The starting design was a 125-residue nanobody with no reliably predicted position on its target, an Hpt domain-containing protein.

Target sequence: MAIDHDALKKLLDIVGGDPEDLAEFIEDFIEIAPNLVAEMRDGSSAADWEKVRIAAHTLKSNAKDLGAPDLSELSKALEDQCKTGNTAESVVLIDQIAAQTTAATAGLSEIDPATL

Starting nanobody: QVQLVESGGGSVQAGGSLRLSCAASGTISIIKAMGWFRQAPGKEREGVAALITSDGKTYYADSVKGRFTVSLDNAKNTVYLQMNSLKPEDTALYYCAAILMRSANGLKPDYADYWGQGTQVTVSA

Folding the sequences together gives this model.
Amino acid sequence: MAIDHDALKKLLDIVGGDPEDLAEFIEDFIEIAPNLVAEMRDGSSAADWEKVRIAAHTLKSNAKDLGAPDLSELSKALEDQCKTGNTAESVVLIDQIAAQTTAATAGLSEIDPATL
Amino acid sequence: QVQLVESGGGSVQAGGSLRLSCAASGTISIIKAMGWFRQAPGKEREGVAALITSDGKTYYADSVKGRFTVSLDNAKNTVYLQMNSLKPEDTALYYCAAILMRSANGLKPDYADYWGQGTQVTVSA
């Protein structure tokens, strides 16, 4: 729900302090993150757990940098389930990830990188 | 699925040059950045250089700025690392990595989604 503005400030510094570069990372996340959730659902339905693992890994790393730590933690949990084969609860976790993805993208869409 | 194959490693004396290649194959349209990483014996894997595939923007670790250049040949789906003015401390196993989302943090190993198997670079004093 709440976006961690300190994480965004750190990412802004990493990209050289240019708010337009940060805006592009935010826009890429908003565009791609729902597709990652779709990959998780498709992979889970097909028992293709490597597909699910890669999507979870990607979302975990990018959500952390963009100030969505709850989404990052859920994504890490799903990645770990795929690595260990303990996937019985994966559908519930994917539903939680989907909800948090919607919340994170909505929160990020309200951020003006120039005012950080 | 993405496969990455590195080549070009070898032994060289300090001050010398090497050029590493990483050929990408498979579902390469999903790759947003490619990076080079290295791991010296007893050390953690660290980022060396990264390139954003859409616009060619590059990022370098401070330890290699001015000596290493990363570049991309879109026609061959191959990323290169030109390493000049090599030092013994550059000795390491060098890995190519693919990153599925754009990130300036492409120099952190945790963000790489696919890895090659590595190519050895050894720099003698």

All structures and binding effects here were computed, and only experiments could confirm them. Residues are numbered sequentially along each chain, not by an antibody scheme. Each step mutated the template, meaning the best design up to that point.

## Step 1: L100P+R102A+D110S

These mutations replaced Leu100, Arg102 and Asp110 in CDR3, the nanobody's third binding loop, where no contacts could yet be assigned. The set was evaluated for its effect on binding, and the prediction was unfavorable. The variant also lacked a dependable pose, so contacts could not explain the loss. The starting design remained the template.

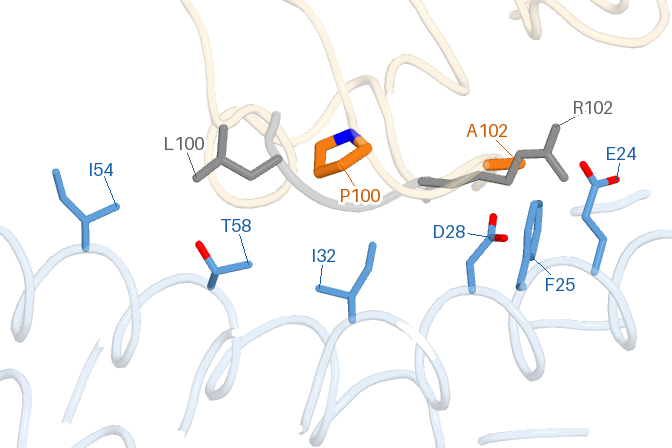
R102A and L100P, with old side chains in gray, new ones in orange, and target residues including Phe25, Asp28 and Ile54 in blue. Throughout, dashed lines are the polar contacts of just the one model drawn; a bond that most other predictions lack is treated as absent in the text.

## Step 2: K32N+M101R

This pair removed a positive charge from CDR1 and added one to CDR3, replacing residues with no defined partners. Predicted affinity for the target worsened. The binder's placement stayed too uncertain to suggest a cause, and the pair was dropped.

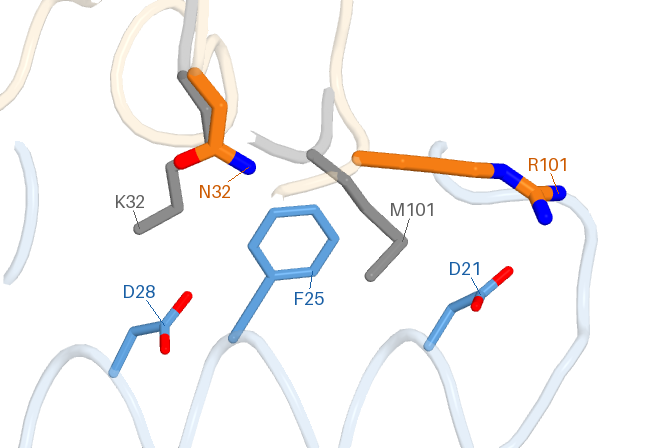
M101R and K32N with target Asp21, Phe25 and Asp28, the old binder laid onto the new pose.

## Step 3: D55N

Asp55 in CDR2, also without assignable contacts, became its uncharged counterpart, asparagine. The computed effect on binding was roughly neutral. No clear pose emerged, and the template was unchanged.

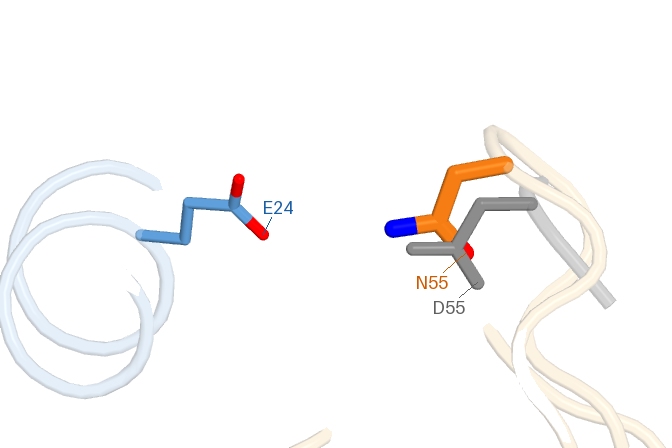
D55N with target Glu24.

## Step 4: R102P

Arg102 in CDR3, long, flexible and without an established partner, became proline. Against the target, R102P was predicted to make a far better binder, and the variant became the template.

The nanobody now had a defined position on the target's helical surface, with Pro102 resting against target Phe25 and Asp28. Proline restricts the backbone and offers a compact nonpolar ring, well suited to an aromatic neighbor. It probably held CDR3 in a shape that fitted this site.

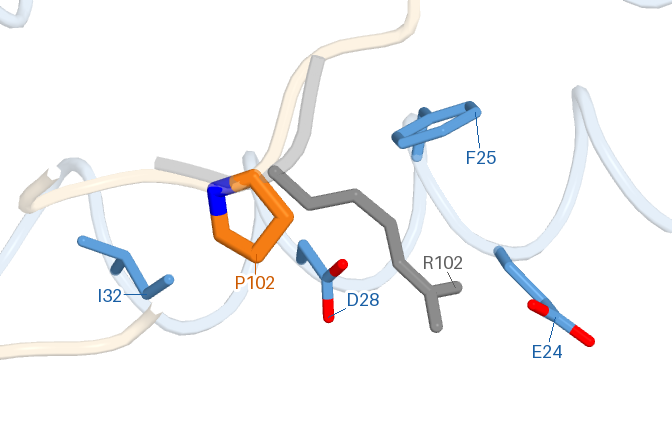
R102P with target Glu24, Phe25, Asp28 and Ile32.

## Step 5: K32R+D55N+G106L

In the template, the binder's Lys32 lay against target Ile32, Asp55 sat near the similarly charged target Glu24, and Gly106 had no consistent partner. Put simply, the three mutations were predicted to make the binder stick more tightly, and all were carried forward.

Arg32 kept the contact with target Ile32, Asn55 only grazed Glu24, and Leu106 made no lasting contact. Elsewhere, the binder's Ala104 gained packing against target Ile14. Relieving repulsion between two acidic side chains may have helped once the binder was docked, but D55N had been neutral in the starting design, and no single mutation could be credited.

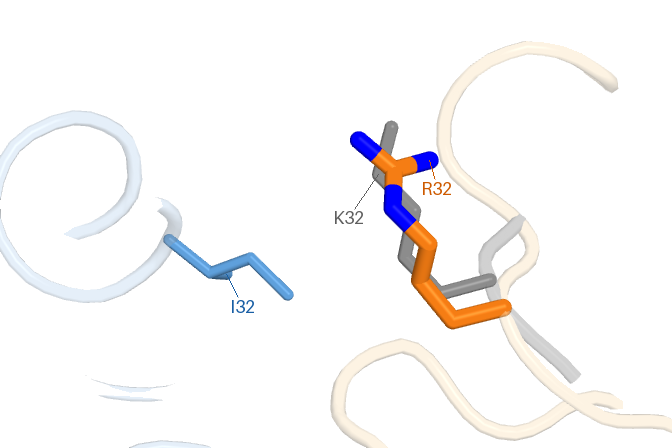
K32R with target Ile32.

## Step 6: R32K+L100M+S103G

The binder's Arg32 leaned on target Ile32. Leu100 lightly touched target Ile32, Ile54 and Thr58, as Ser103 did Phe25, Asn62 and Asp65. When the combined replacement was evaluated for binding, the prediction was strongly unfavorable.

The defined pose disappeared, and the set was discarded. Lys32 had supported a pose earlier, so suspicion fell on the CDR3 changes. Glycine may have loosened the loop, though it was not tested alone.

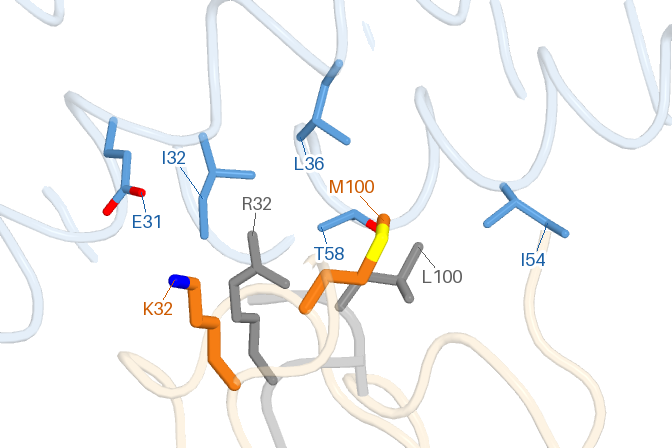
L100M and R32K with target residues including Ile32, Leu36, Ile54 and Thr58.

## Step 7: P102W

Pro102, seated against target Phe25 and Asp28, was exchanged for tryptophan. Modelled affinity fell sharply. The binder could no longer be placed reliably, probably because it had lost proline's backbone constraint, and perhaps also because the large indole did not fit. Pro102 stayed.

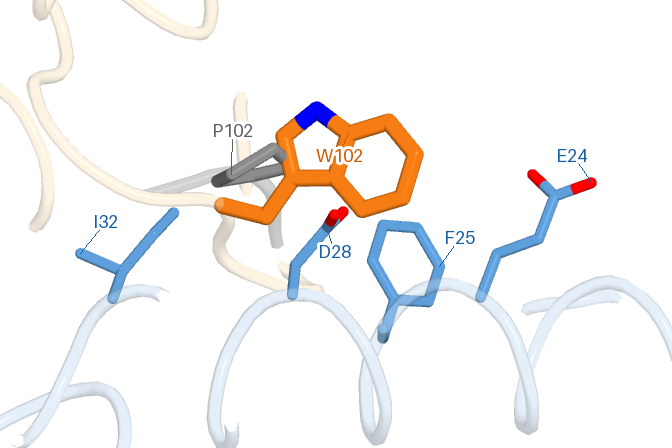
P102W laid onto the earlier pose, with target Glu24, Phe25, Asp28 and Ile32.

## Step 8: I52P+D110N+Y111P

Ile52 in CDR2 only brushed target Phe25. In CDR3, Asp110 made a backbone hydrogen bond to target His57, while Tyr111 lay against target Ser61 and Asp65 and hydrogen-bonded to the latter. The computed effect of replacing all three was strongly negative.

No dependable pose survived, and the template was retained. Proline at 111 could supply neither tyrosine's broad ring nor its hydroxyl, and either new proline might have distorted the backbone. These possibilities could not be separated.

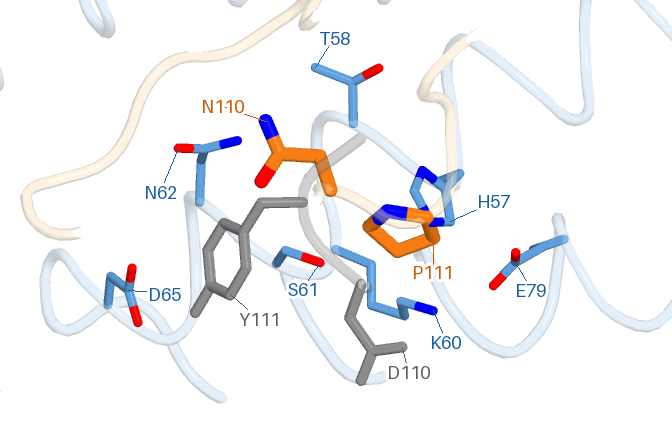
Y111P and D110N laid onto the earlier pose, with target residues including His57, Ser61 and Asp65.

## Step 9: K57R

The binder's Lys57, in CDR2, formed a salt bridge with target Asp21. K57R was predicted to make an essentially unchanged binder. Arginine's wider charged group reached both Asp21 and Glu24 on the target, but the extra pairing brought no evident gain, suggesting that either positive residue sufficed. Lysine was kept.

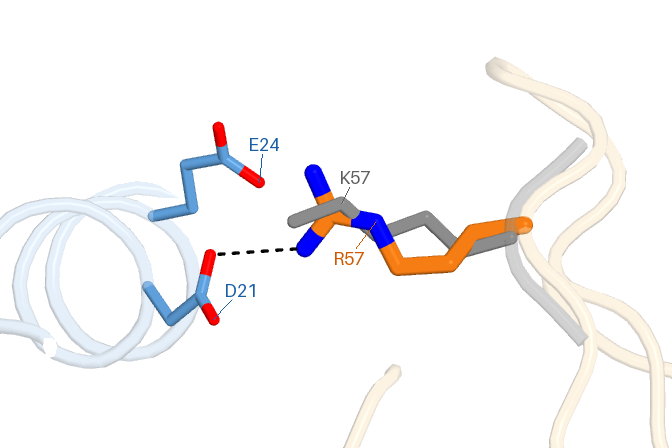
K57R with target Asp21 and Glu24.

## Step 10: A104P+D113G

In CDR3, Ala104 sat on a hydrophobic patch formed by target Leu11, Ile14 and Phe25, and Asp113 hydrogen-bonded to target His57 and Thr58. In simple terms, A104P+D113G tightened the predicted grip, and this variant became the template.

Pro104 covered the same patch and also reached target Val15. Gly113 gave up the hydrogen bonds and merely skimmed target Ile54, but its neighbor Ala112 gained a backbone hydrogen bond to target His57, and Met101 gained packing on target Ala33. Fuller nonpolar contact and a resettled loop plausibly outweighed the lost bonds, although neither mutation was tested separately.

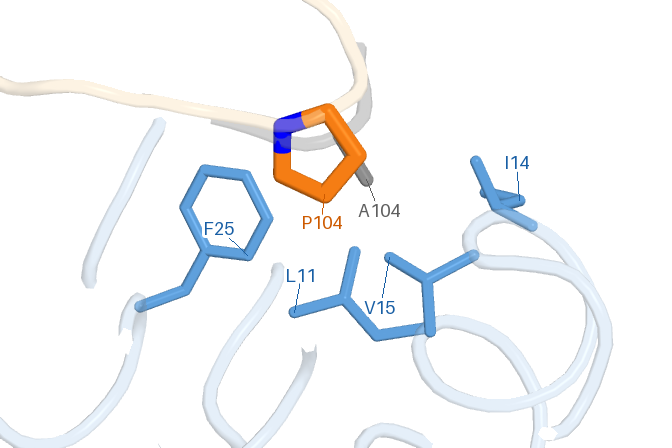
A104P with target Leu11, Ile14, Val15 and Phe25.

## Step 11: S103K+D110S+G113K

Ser103 made glancing contact with target Phe25, Asn62 and Asp65, as Gly113 did with Ile54. Asp110 now had backbone hydrogen bonds to target His57 and Ser61. The mutations were assessed together, and the computed verdict on binding was highly unfavorable.

The variant lost its defined position and was set aside. Light contact need not mean spare room: the long lysines may have crowded the interface, though the change at 110 could also have contributed.

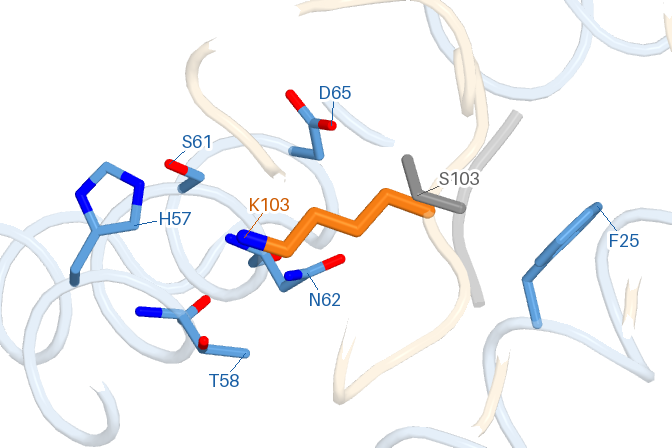
S103K laid onto the earlier pose, with target residues including Phe25, Asn62 and Asp65.

## Step 12: Y114L

Tyr114, at the end of CDR3, rested on target Ile54. With leucine in its place, predicted affinity worsened. Leu114 still met Ile54, and the binder's Leu100 gained packing against target Thr58, so the contacts did not explain the decline. Tyrosine, whose flat ring may have covered the surface better, was retained.

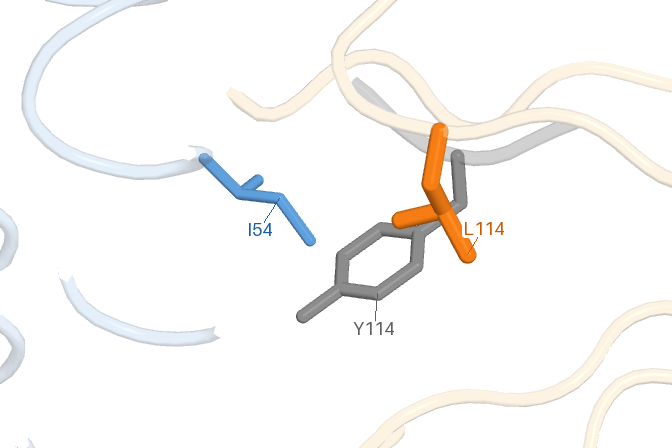
Y114L with target Ile54.

## Step 13: L100E

Leu100, in faint contact with target Ile32, Leu36, Ile54 and Thr58, became glutamate. The modelled effect on binding was about neutral. Glu100 packed against target Leu36 but brought its negative charge close to target Glu39, so packing and repulsion may have cancelled. The template kept leucine.

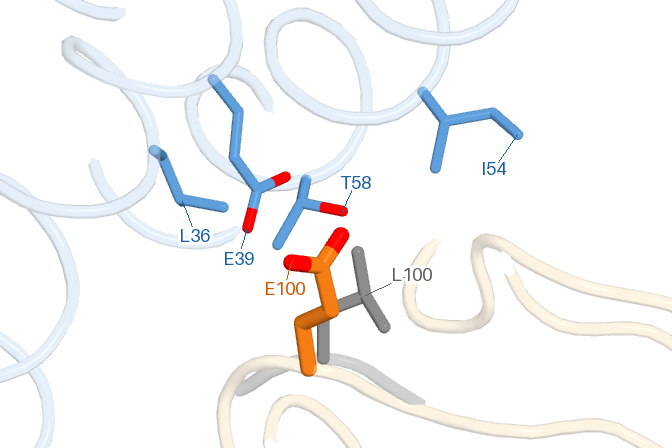
L100E with target Leu36, Glu39, Ile54 and Thr58.

## Step 14: L100W+P104M+Y111K

This step replaced the loosely engaged Leu100, Pro104 on the target's hydrophobic patch, and Tyr111 against target Ser61 and Asp65. Put plainly, the resulting binder was predicted to stick far less tightly.

It had no trustworthy pose and was rejected. Added bulk at 100, lost rigidity at 104 and removal of the tyrosine ring were all plausible causes. Any attraction between Lys111 and target Asp65 apparently failed to compensate.

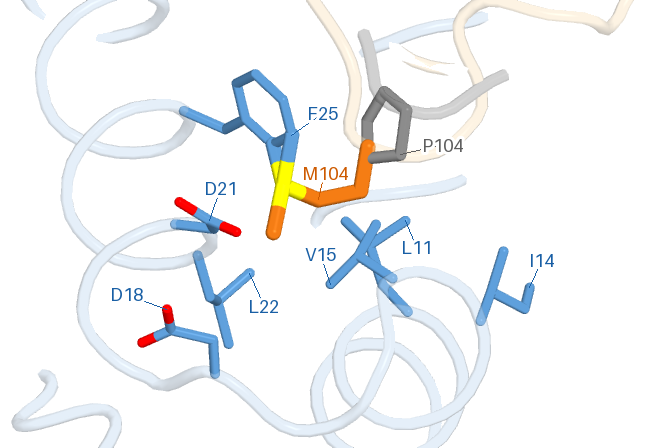
P104M with target residues including Leu11, Ile14, Val15 and Phe25.

## Step 15: P102I

Pro102, still against target Phe25 and Asp28, became isoleucine. Against the target, P102I was predicted to make a much worse binder, and it was not kept.

Ile102 retained both contacts and added a backbone hydrogen bond to target Asp28. The binder's Arg32 also gained a salt bridge to Asp28, while Lys57 lost its bridge to target Asp21. Since arginine and tryptophan had also fared far worse at 102, proline probably contributed a loop geometry that nonpolar contact alone could not replace.

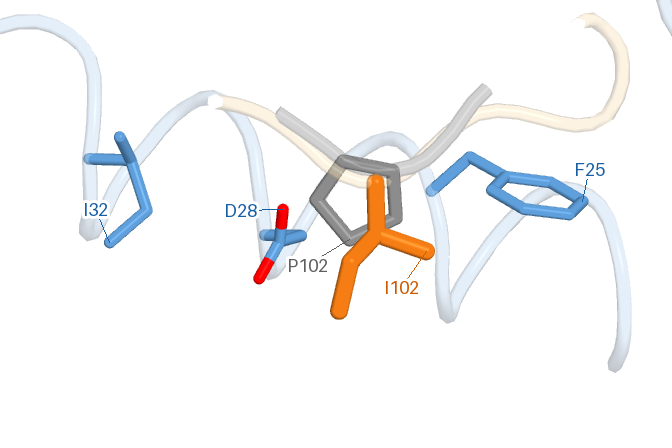
P102I with target Phe25, Asp28 and Ile32.

## The resulting design

The best design came from step 10 and carried K32R+D55N+R102P+A104P+G106L+D113G. It had a confidently modelled interface and was predicted to bind far better than the starting nanobody.

Final sequence: QVQLVESGGGSVQAGGSLRLSCAASGTISIIRAMGWFRQAPGKEREGVAALITSNGKTYYADSVKGRFTVSLDNAKNTVYLQMNSLKPEDTALYYCAAILMPSPNLLKPDYAGYWGQGTQVTVSA

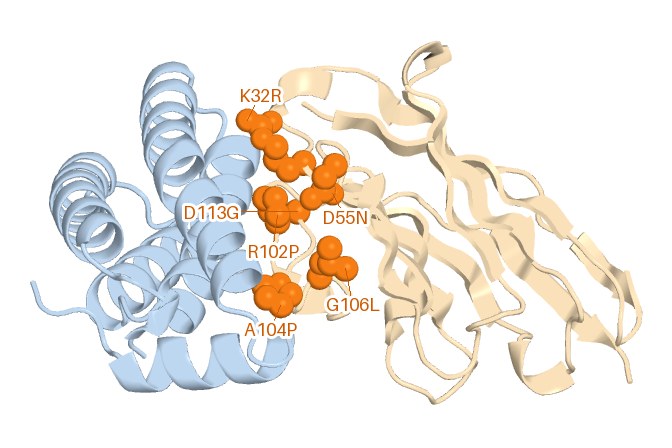
The whole final complex, with the target in pale blue, the binder in pale orange and side chains that differ from the start as orange spheres.

The predictions favored a binder that laid CDR3 across the target's helices, with compact, rigid, nonpolar residues around target Phe25. Proline at 102 had the clearest support. Proline at 104, which also covered target Leu11, Ile14 and Val15, was favored together with glycine at 113. Met101 extended the packing to target Phe29, Ile32, Ala33 and Asn62.

On the more polar side, the favored design offered hydrogen bonds: Asn105 and Tyr111 to target Asp65, and backbone bonds from Asp110 to target His57 and Ser61 and from Ala112 to His57. Tyrosine was preferred to leucine at 114, against target Ile54. Outside CDR3, either lysine or arginine at 57 suited target Asp21, while the binder's Arg32 and Gln1 rested on target Ile32 and Lys51, respectively.

The predictions argued most directly against replacing Pro102. They also disfavored combinations that removed Tyr111, altered Ser103 or Asp110, or put a long side chain at 113, although the individual costs remained unresolved.